# Design review: a nanobody against cold shock-like protein CspB

CspB belongs to the cold shock family of small β-barrel proteins that bind single-stranded nucleic acids. The site considered here spans several strands and their adjoining loops, and mixes aromatic, aliphatic and charged side chains.

Target sequence: MSNKMTGLVKWFNADKGFGFISPVDGSKDVFVHFSAIQNDNYRTLFEGQKVTFSIESGAKGPAAANVIITD

Starting nanobody: QVQLVESGGGLVQAGGSLRLSCAASGFTFSRNVMHWYRQAPGKEREWVAAIVIRRGATHYADSVKGRFTISRDNAKNTVYLQMNSLKPEDTAVYYCNVRILLGIWEQPAYWGQGTQVTVSA

Here is the predicted structure of the unmutated complex.
Amino acid sequence: MSNKMTGLVKWFNADKGFGFISPVDGSKDVFVHFSAIQNDNYRTLFEGQKVTFSIESGAKGPAAANVIITD
Amino acid sequence: QVQLVESGGGLVQAGGSLRLSCAASGFTFSRNVMHWYRQAPGKEREWVAAIVIRRGATHYADSVKGRFTISRDNAKNTVYLQMNSLKPEDTAVYYCNVRILLGIWEQPAYWGQGTQVTVSA
């Protein structure tokens, strides 16, 4: 659970299954794919939601992992 | 050119109120998350509040929740911070901030000049 971050969903395109999270610490926006969302019953995000997440390195750069909606 | 200009700071007694403004220009206002940060003397800059402009969703640091309200006026490209029940601990320079997604690899952050808020006991 260490290195969990808090952020706000900046936008999320439900049809394409990806978007960006704006971390509250002021760091760079982080790409998020729907597969990183922990809720199996609801694999989407809405603009403005507050989330916790971690960052993983990938071939296309950093991406959000273990995304949990907290509001 | 992106520009953020804060205003509305001043000296106020504890328990009082102030309203800060952040006038924004040079980018598409509605597509962004805008933040307020503050920095007290000798301390690191801390996050205060954020608003997701298009949806109007707001979030606050625990230290200000219930006392501060962030809002926006899309017609004026302006974000506000209404600060009520002010405490001496709220004394700081307040900055507004936006991070603009120019491309997947280019996301510059912009800061205003800051506005001083001083709360006397």

Every structure and effect on binding described here is computed, not measured. Numbering is sequential along each chain and follows no antibody scheme.

In the starting model, the binder's CDR1 meets target Lys10, and CDR2 lies against target Leu8, Glu47, Gly48 and Lys50. CDR3 reaches target Phe20 and the loop from Gly26 to Asp29, while framework residues Tyr37 and Trp47 meet target Val24. Each variant is built on the running best, initially this design, and compared with it.

## CDR3 and its neighbouring loops

The A57T/L101K variant's predicted affinity for the target decreases. Binder Ala57 originally rests against target Gly48, and binder Leu101 against target Phe20. The variant cannot be placed reliably, so its contacts are unknown. A lysine near target Lys10 could be repelled, but the threonine may also be responsible. Neither swap is kept.

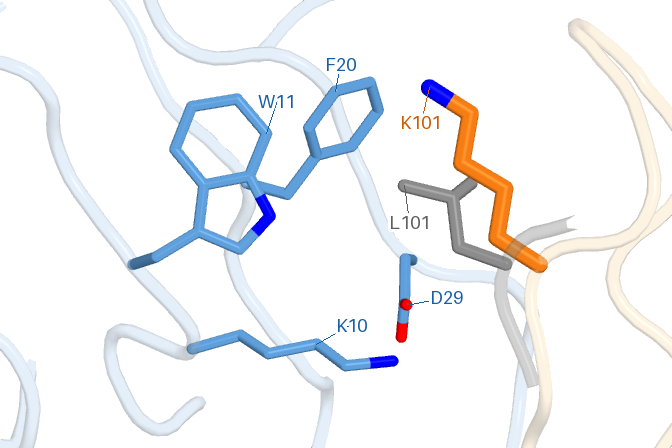
L101K, laid onto the earlier design's pose, with the old side chain in gray, the new one in orange, and target Lys10, Trp11, Phe20 and Asp29 in blue. Here and below, any dashes link polar atoms that lie close in one sampled model; the text follows the consensus of the predictions, so the two can differ.

Under R31S/R99K, interaction with the target is expected to be largely unaffected. Binder position 31 only grazes target Lys10 with either residue. Like the arginine, binder Lys99 hydrogen-bonds to target Lys10 and the Ser27 backbone; it loses the bond to the Gly26 backbone but gains contact with Asp29. Another long, positive side chain seems an adequate substitute, though the running best stays as it is.

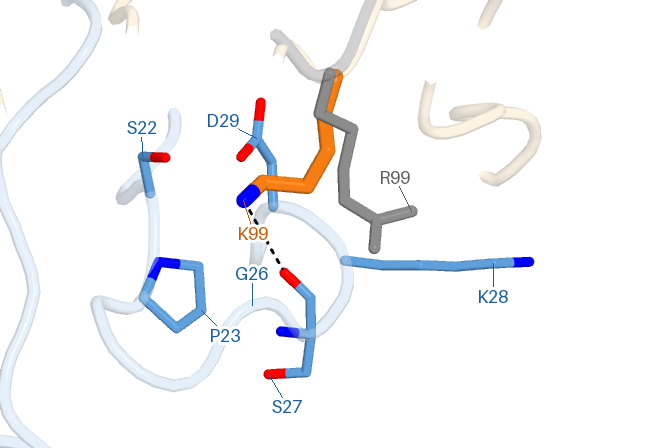
R99K beside target Gly26, Ser27, Lys28 and Asp29.

With L101M, modelled binding persists about unchanged relative to the running best. Binder Met101 keeps the leucine's contact with target Phe20 and also reaches Asp29. A nonpolar side chain presumably gains little from touching a carboxylate, and the swap is not retained.

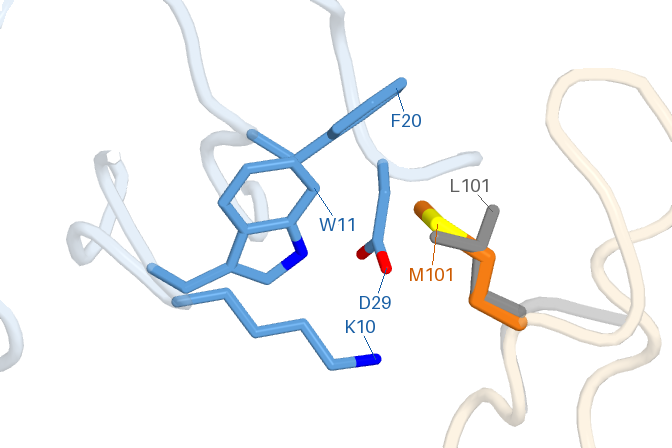
L101M among target Lys10, Trp11, Phe20 and Asp29.

Given R54K/I104S, the nanobody is predicted to bind worse. Beforehand, binder Arg54 forms a salt bridge with target Glu47, and binder Ile104 lies against target Phe20; afterwards, no dependable complex emerges. Lysine keeps the charge with less reach, while serine gives up hydrophobic surface. Either could matter, and both are dropped.

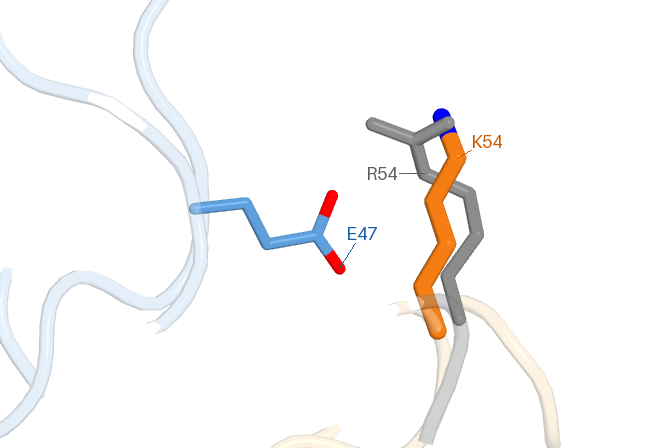
R54K beside target Glu47.

The computed affinity of R31L/L101S, set against the running best, comes out about even. Binder position 31 stays at the fringe of target Lys10. Binder Ser101 loses the leucine's contact with target Phe20, while binder Arg55 gains a hydrogen bond to the target Glu47 backbone. The leucine's packing therefore appears dispensable, but neither swap carries forward.

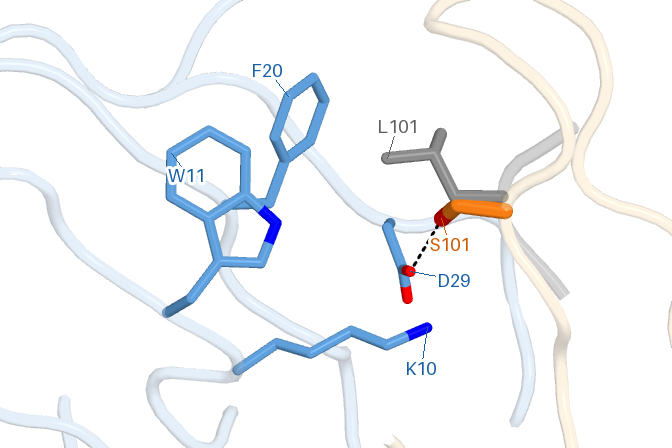
L101S with target Lys10, Trp11, Phe20 and Asp29.

The V33R variant's predicted affinity decreases. Binder Val33 sits against target Lys10, and with arginine there the model finds no trustworthy placement. A long cation probably fits poorly in a spot flanked by a lysine, for reasons of both size and charge. Valine stays.

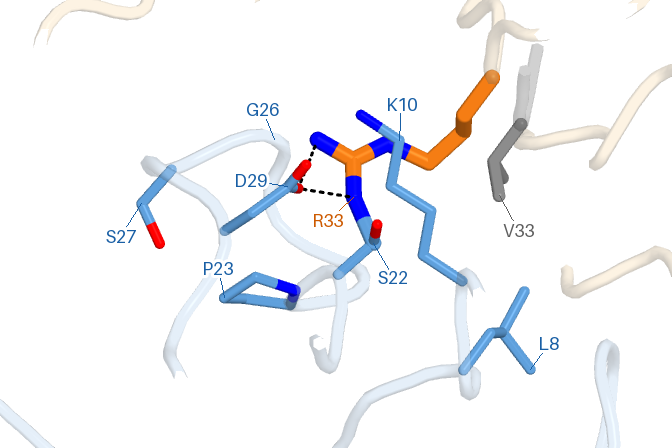
V33R near target Leu8, Lys10, Ser22 and Asp29.

Under N32Q/L101H, interaction is predicted to be favoured, and this variant becomes the running best. Binder position 32 makes only glancing contact with target Lys10 before and after. Binder His101 preserves the contact with target Phe20 and adds packing and a hydrogen bond to Asp29, which binder Arg99 now touches too. A ring that can hydrogen-bond plausibly suits this border between aromatic and acidic residues, although this variant does not separate the swaps.

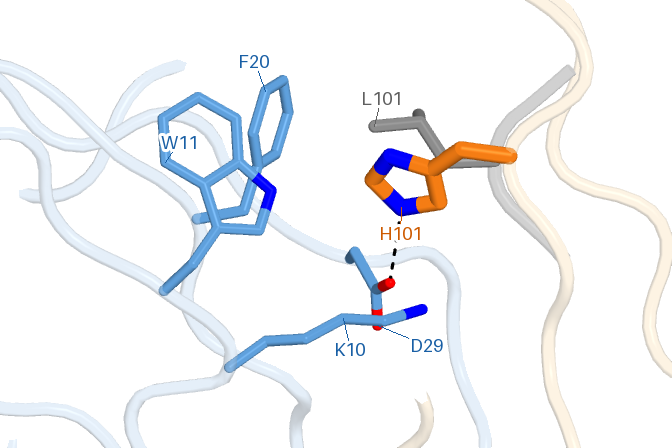
L101H beside target Phe20 and Asp29, with Lys10 and Trp11 also drawn.

## CDR2 at target Gly48

With A57I, modelled binding improves on the running best, and the swap is kept. Binder Ile57 rests on target Gly48 as the alanine did, while binder Gln107 loses a contact with target Lys28. Glycine leaves its backbone exposed, and the larger aliphatic side chain may cover it more fully.

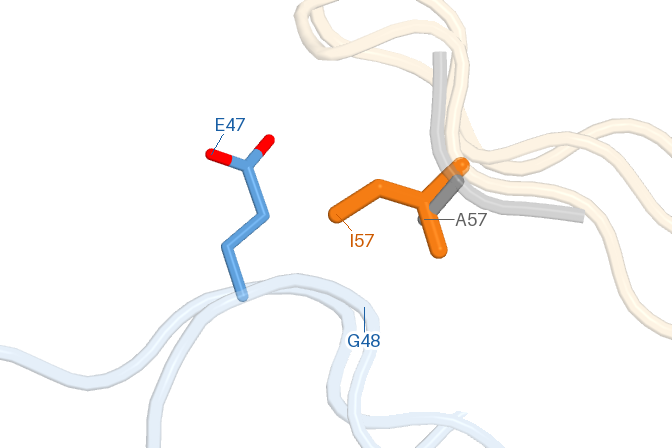
A57I beside target Glu47 and Gly48.

Given I57E, the nanobody is expected to bind far worse. The isoleucine's contact with target Gly48 gives way to a complex too uncertain to interpret. Glutamate would replace nonpolar cover with a negative charge near target Glu47, a likely source of repulsion. Binder Ile57 stays.

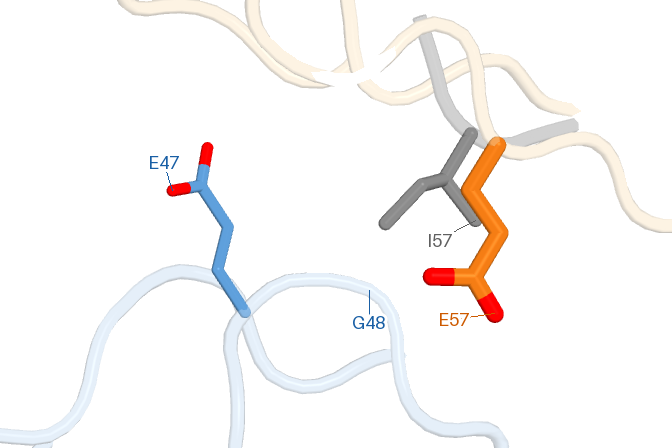
I57E beside target Glu47 and Gly48.

## The strand surface and its charged edges

The predicted affinity of V33I/I104L comes out ahead of the running best, and both swaps carry forward. Binder Ile33 keeps contact with target Lys10 and trades Ser22 for Leu8, while binder His35 loses its hydrogen bond to target Ser22. Where binder Ile104 had come to merely skim target Phe20, Leu104 lies against both Trp11 and Phe20, and binder Trp105 joins it on Phe20. Better hydrophobic fit is a reasonable explanation, but the credit cannot be divided.

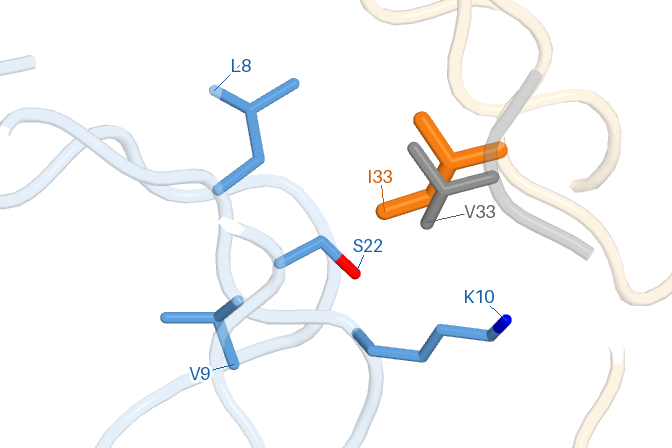
V33I with target Leu8, Val9, Lys10 and Ser22.

The R55V variant's computed affinity is roughly maintained. Binder position 55 hardly reaches target Glu47 as either arginine or valine, which suggests that its charge contributes little. The running best is unchanged.

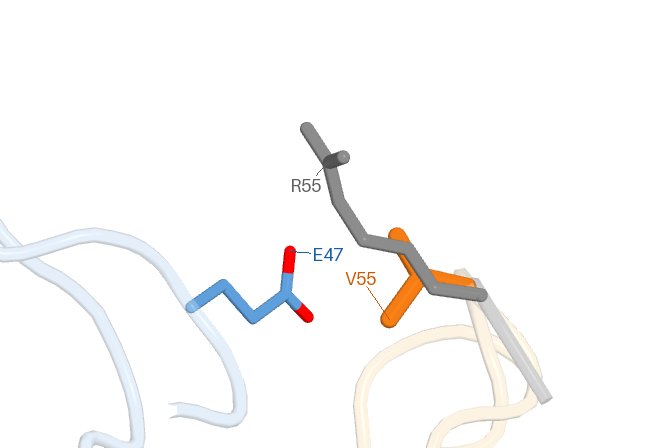
R55V near target Glu47.

Under R55T/R99T, interaction is predicted to be strongly disfavoured, and the variant is set aside. Binder position 55 remains peripheral. Binder Thr99 keeps its backbone hydrogen bond to target Lys10 and still touches Asp29, but lacks the arginine's salt bridge to Asp29, contact with Lys28 and bonds to the Gly26 and Ser27 backbone. Binder His101 also loses packing with target Asp29, and binder Trp105 with target Phe20 and Phe31. Shortening residue 99 is the likelier cause, apparently loosening CDR3 more widely.

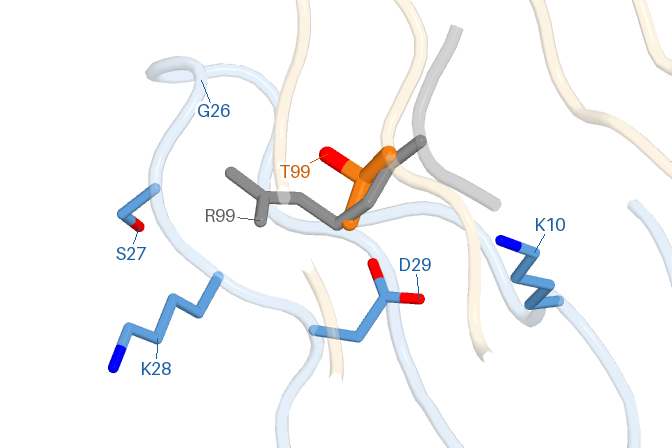
R99T with target Lys10 and the loop from Gly26 to Asp29.

With I33Y/H101Q, modelled binding deteriorates sharply. Binder Tyr33 keeps the contacts with target Leu8 and Lys10, adds Val9 and Glu47, and hydrogen-bonds to the backbone of Val9, Lys10 and Gly48. Binder Gln101 bonds to target Trp11 but gives up the histidine's hold on Phe20 and Asp29. That loss, or the strain of accommodating tyrosine, may outweigh the added contacts. Neither swap is kept.

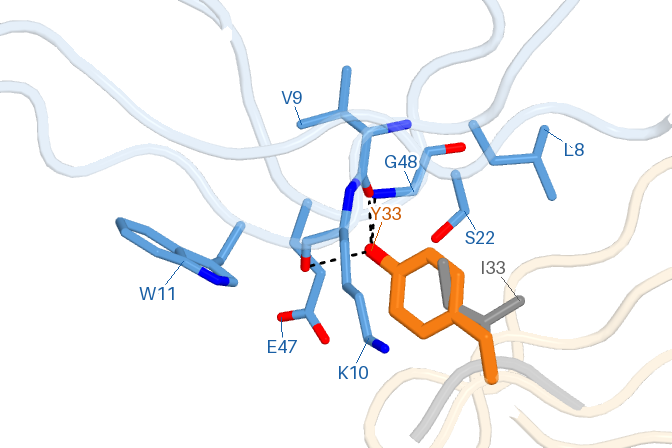
I33Y among target Leu8, Val9, Lys10, Glu47 and Gly48.

Given H101P/L104I, the nanobody is predicted to bind much worse. Binder Pro101 has no lasting contact where histidine engaged target Phe20 and Asp29. Binder Ile104 loses target Trp11 and only brushes Phe20, from which binder Trp105 also withdraws. New hydrogen bonds from binder Gln32 and Arg99 apparently cannot offset this retreat from the aromatic patch, and proline may also distort the loop. Both swaps are dropped.

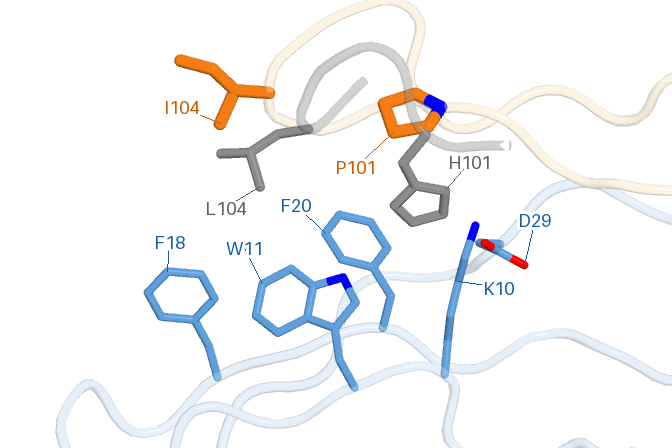
H101P/L104I with target Lys10, Trp11, Phe18, Phe20 and Asp29.

## The rim, CDR2 and the base of CDR3

The computed affinity of R55V/P108E comes out ahead, making this variant the running best. Binder position 55 stays marginal to target Glu47, and neither proline nor glutamate at binder position 108 contacts the target consistently. Since R55V alone makes no clear difference on the same background, P108E is implicated, alone or in combination. Direct contacts do not explain the gain, though neighbouring binder Gln107 regains target Lys28, perhaps through a change in loop shape.

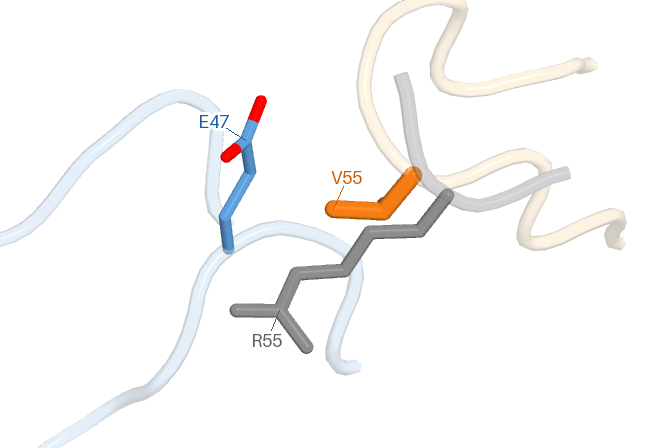
R55V beside target Glu47.

The H59D variant's predicted affinity decreases. Binder His59 lies against target Leu8 and Lys50 and hydrogen-bonds to the Gly48 backbone. Aspartate forms a salt bridge with target Lys50 but loses the other partners. A probably exposed ion pair seems worth less than the ring's packing and backbone bond, so histidine stays.

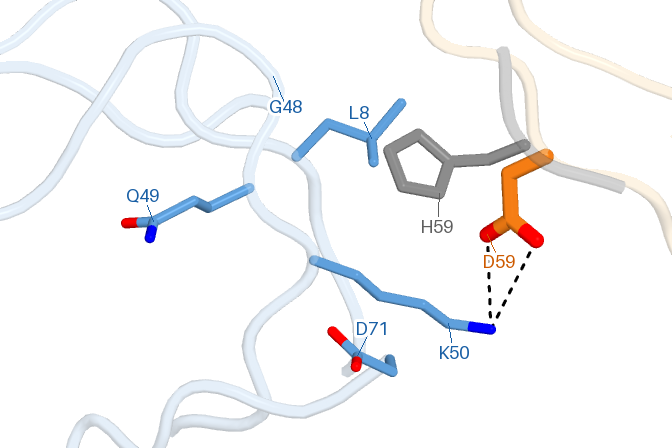
H59D with target Leu8, Gly48, Gln49 and Lys50.

Under I57F/R99D, interaction is expected to be heavily disfavoured. Binder Phe57 still covers target Gly48. Binder Asp99 loses the arginine's bonds to the target Gly26 and Ser27 backbone and, despite bonding to the Asp29 backbone, brings its negative charge close to that residue's own. Scattered gains, including binder Leu104 against target Phe18, do not compensate. Charge reversal is the more evident liability, but a cost from phenylalanine cannot be excluded, and neither is kept.

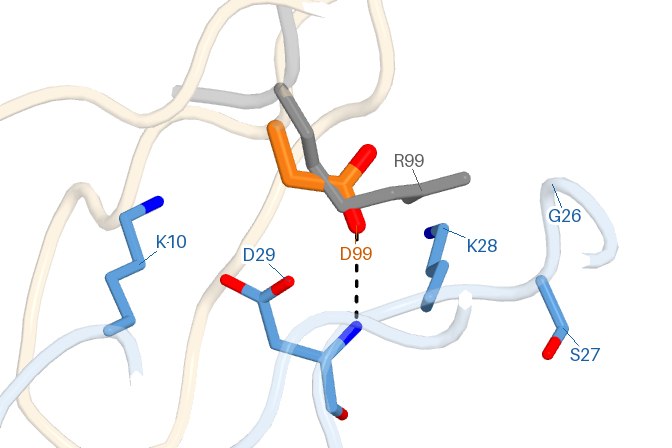
R99D with target Lys10, Gly26, Ser27, Lys28 and Asp29.

## CDR1 and the CDR2 face

With R31G/Q32N, modelled binding is essentially unchanged, and the running best stands. Binder position 31 has no persistent contact either way, and position 32 still only grazes target Lys10. Restoring asparagine at no apparent cost supports histidine as the source of the earlier N32Q/L101H gain.

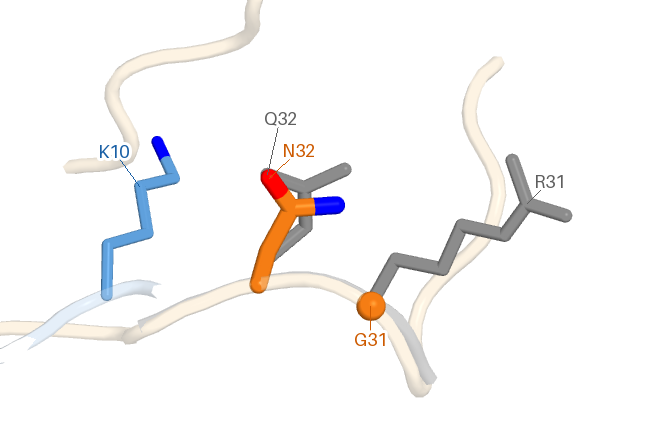
R31G/Q32N near target Lys10.

Given A50K/I57Y, the nanobody is predicted to bind far worse. In the running best, binder Ala50 just reaches target Leu8, and binder Ile57 covers target Gly48. The variant yields no reliable arrangement from which to read contacts. Both swaps add bulk, and one puts a charge near a hydrophobic residue, so crowding or charge burial is plausible. Neither is adopted.

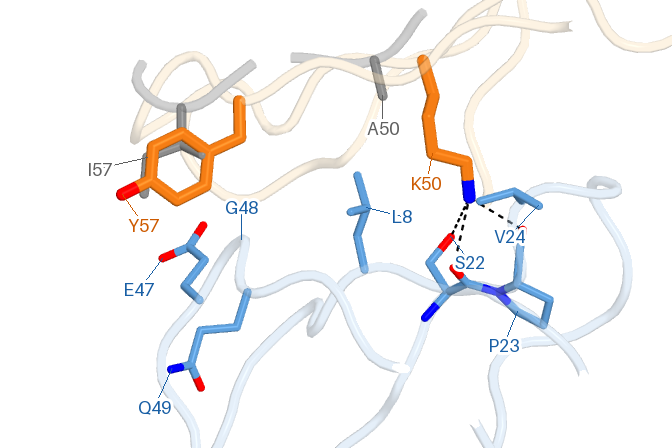
A50K/I57Y with target Leu8, Val24, Glu47 and Gly48.

## The whole interface

The overall best design carries N32Q/V33I/R55V/A57I/L101H/I104L/P108E. Its predicted binding is far better than that of the starting nanobody, and its interface is modelled with confidence.

Final sequence: QVQLVESGGGLVQAGGSLRLSCAASGFTFSRQIMHWYRQAPGKEREWVAAIVIRVGITHYADSVKGRFTISRDNAKNTVYLQMNSLKPEDTAVYYCNVRIHLGLWEQEAYWGQGTQVTVSA

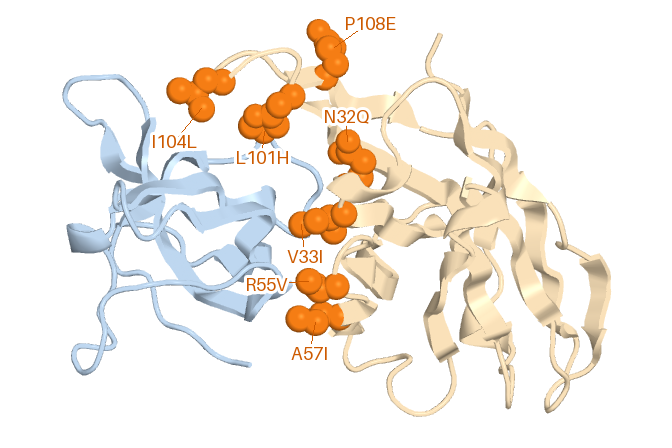
The final complex, with the target in pale blue, the binder in pale orange, and side chains that differ from the start as orange spheres.

The predictions favour a CDR3 that holds both the target's Gly26 to Asp29 loop and its aromatic patch. Binder position 99 needs a long, positive side chain: arginine, with lysine apparently tolerated. Histidine at 101 bridges target Phe20 and Asp29, while binder Leu104 and Trp105 together cover target Trp11, Phe20 and Phe31.

Around target Leu8 and Gly48, they favour medium-sized aliphatic residues, with isoleucine at binder positions 33 and 57, alongside histidine at 59. The salt bridge from binder Arg54 to target Glu47 and the framework contacts with target Val24 persist, although their individual worth is untested. Binder positions 31, 32 and 55 appear permissive, and glutamate at 108 seems to help indirectly.

The clearest things to avoid in the binder are acidic residues at 57 or 59 and arginine at 33. Paired swaps also caution against short or acidic residues at 99, proline, glutamine or lysine at 101, serine at 104, lysine at 50, and aromatic bulk at 33 or 57. In these models, a new hydrogen bond or salt bridge often fails to repay the loss of existing packing and backbone bonds.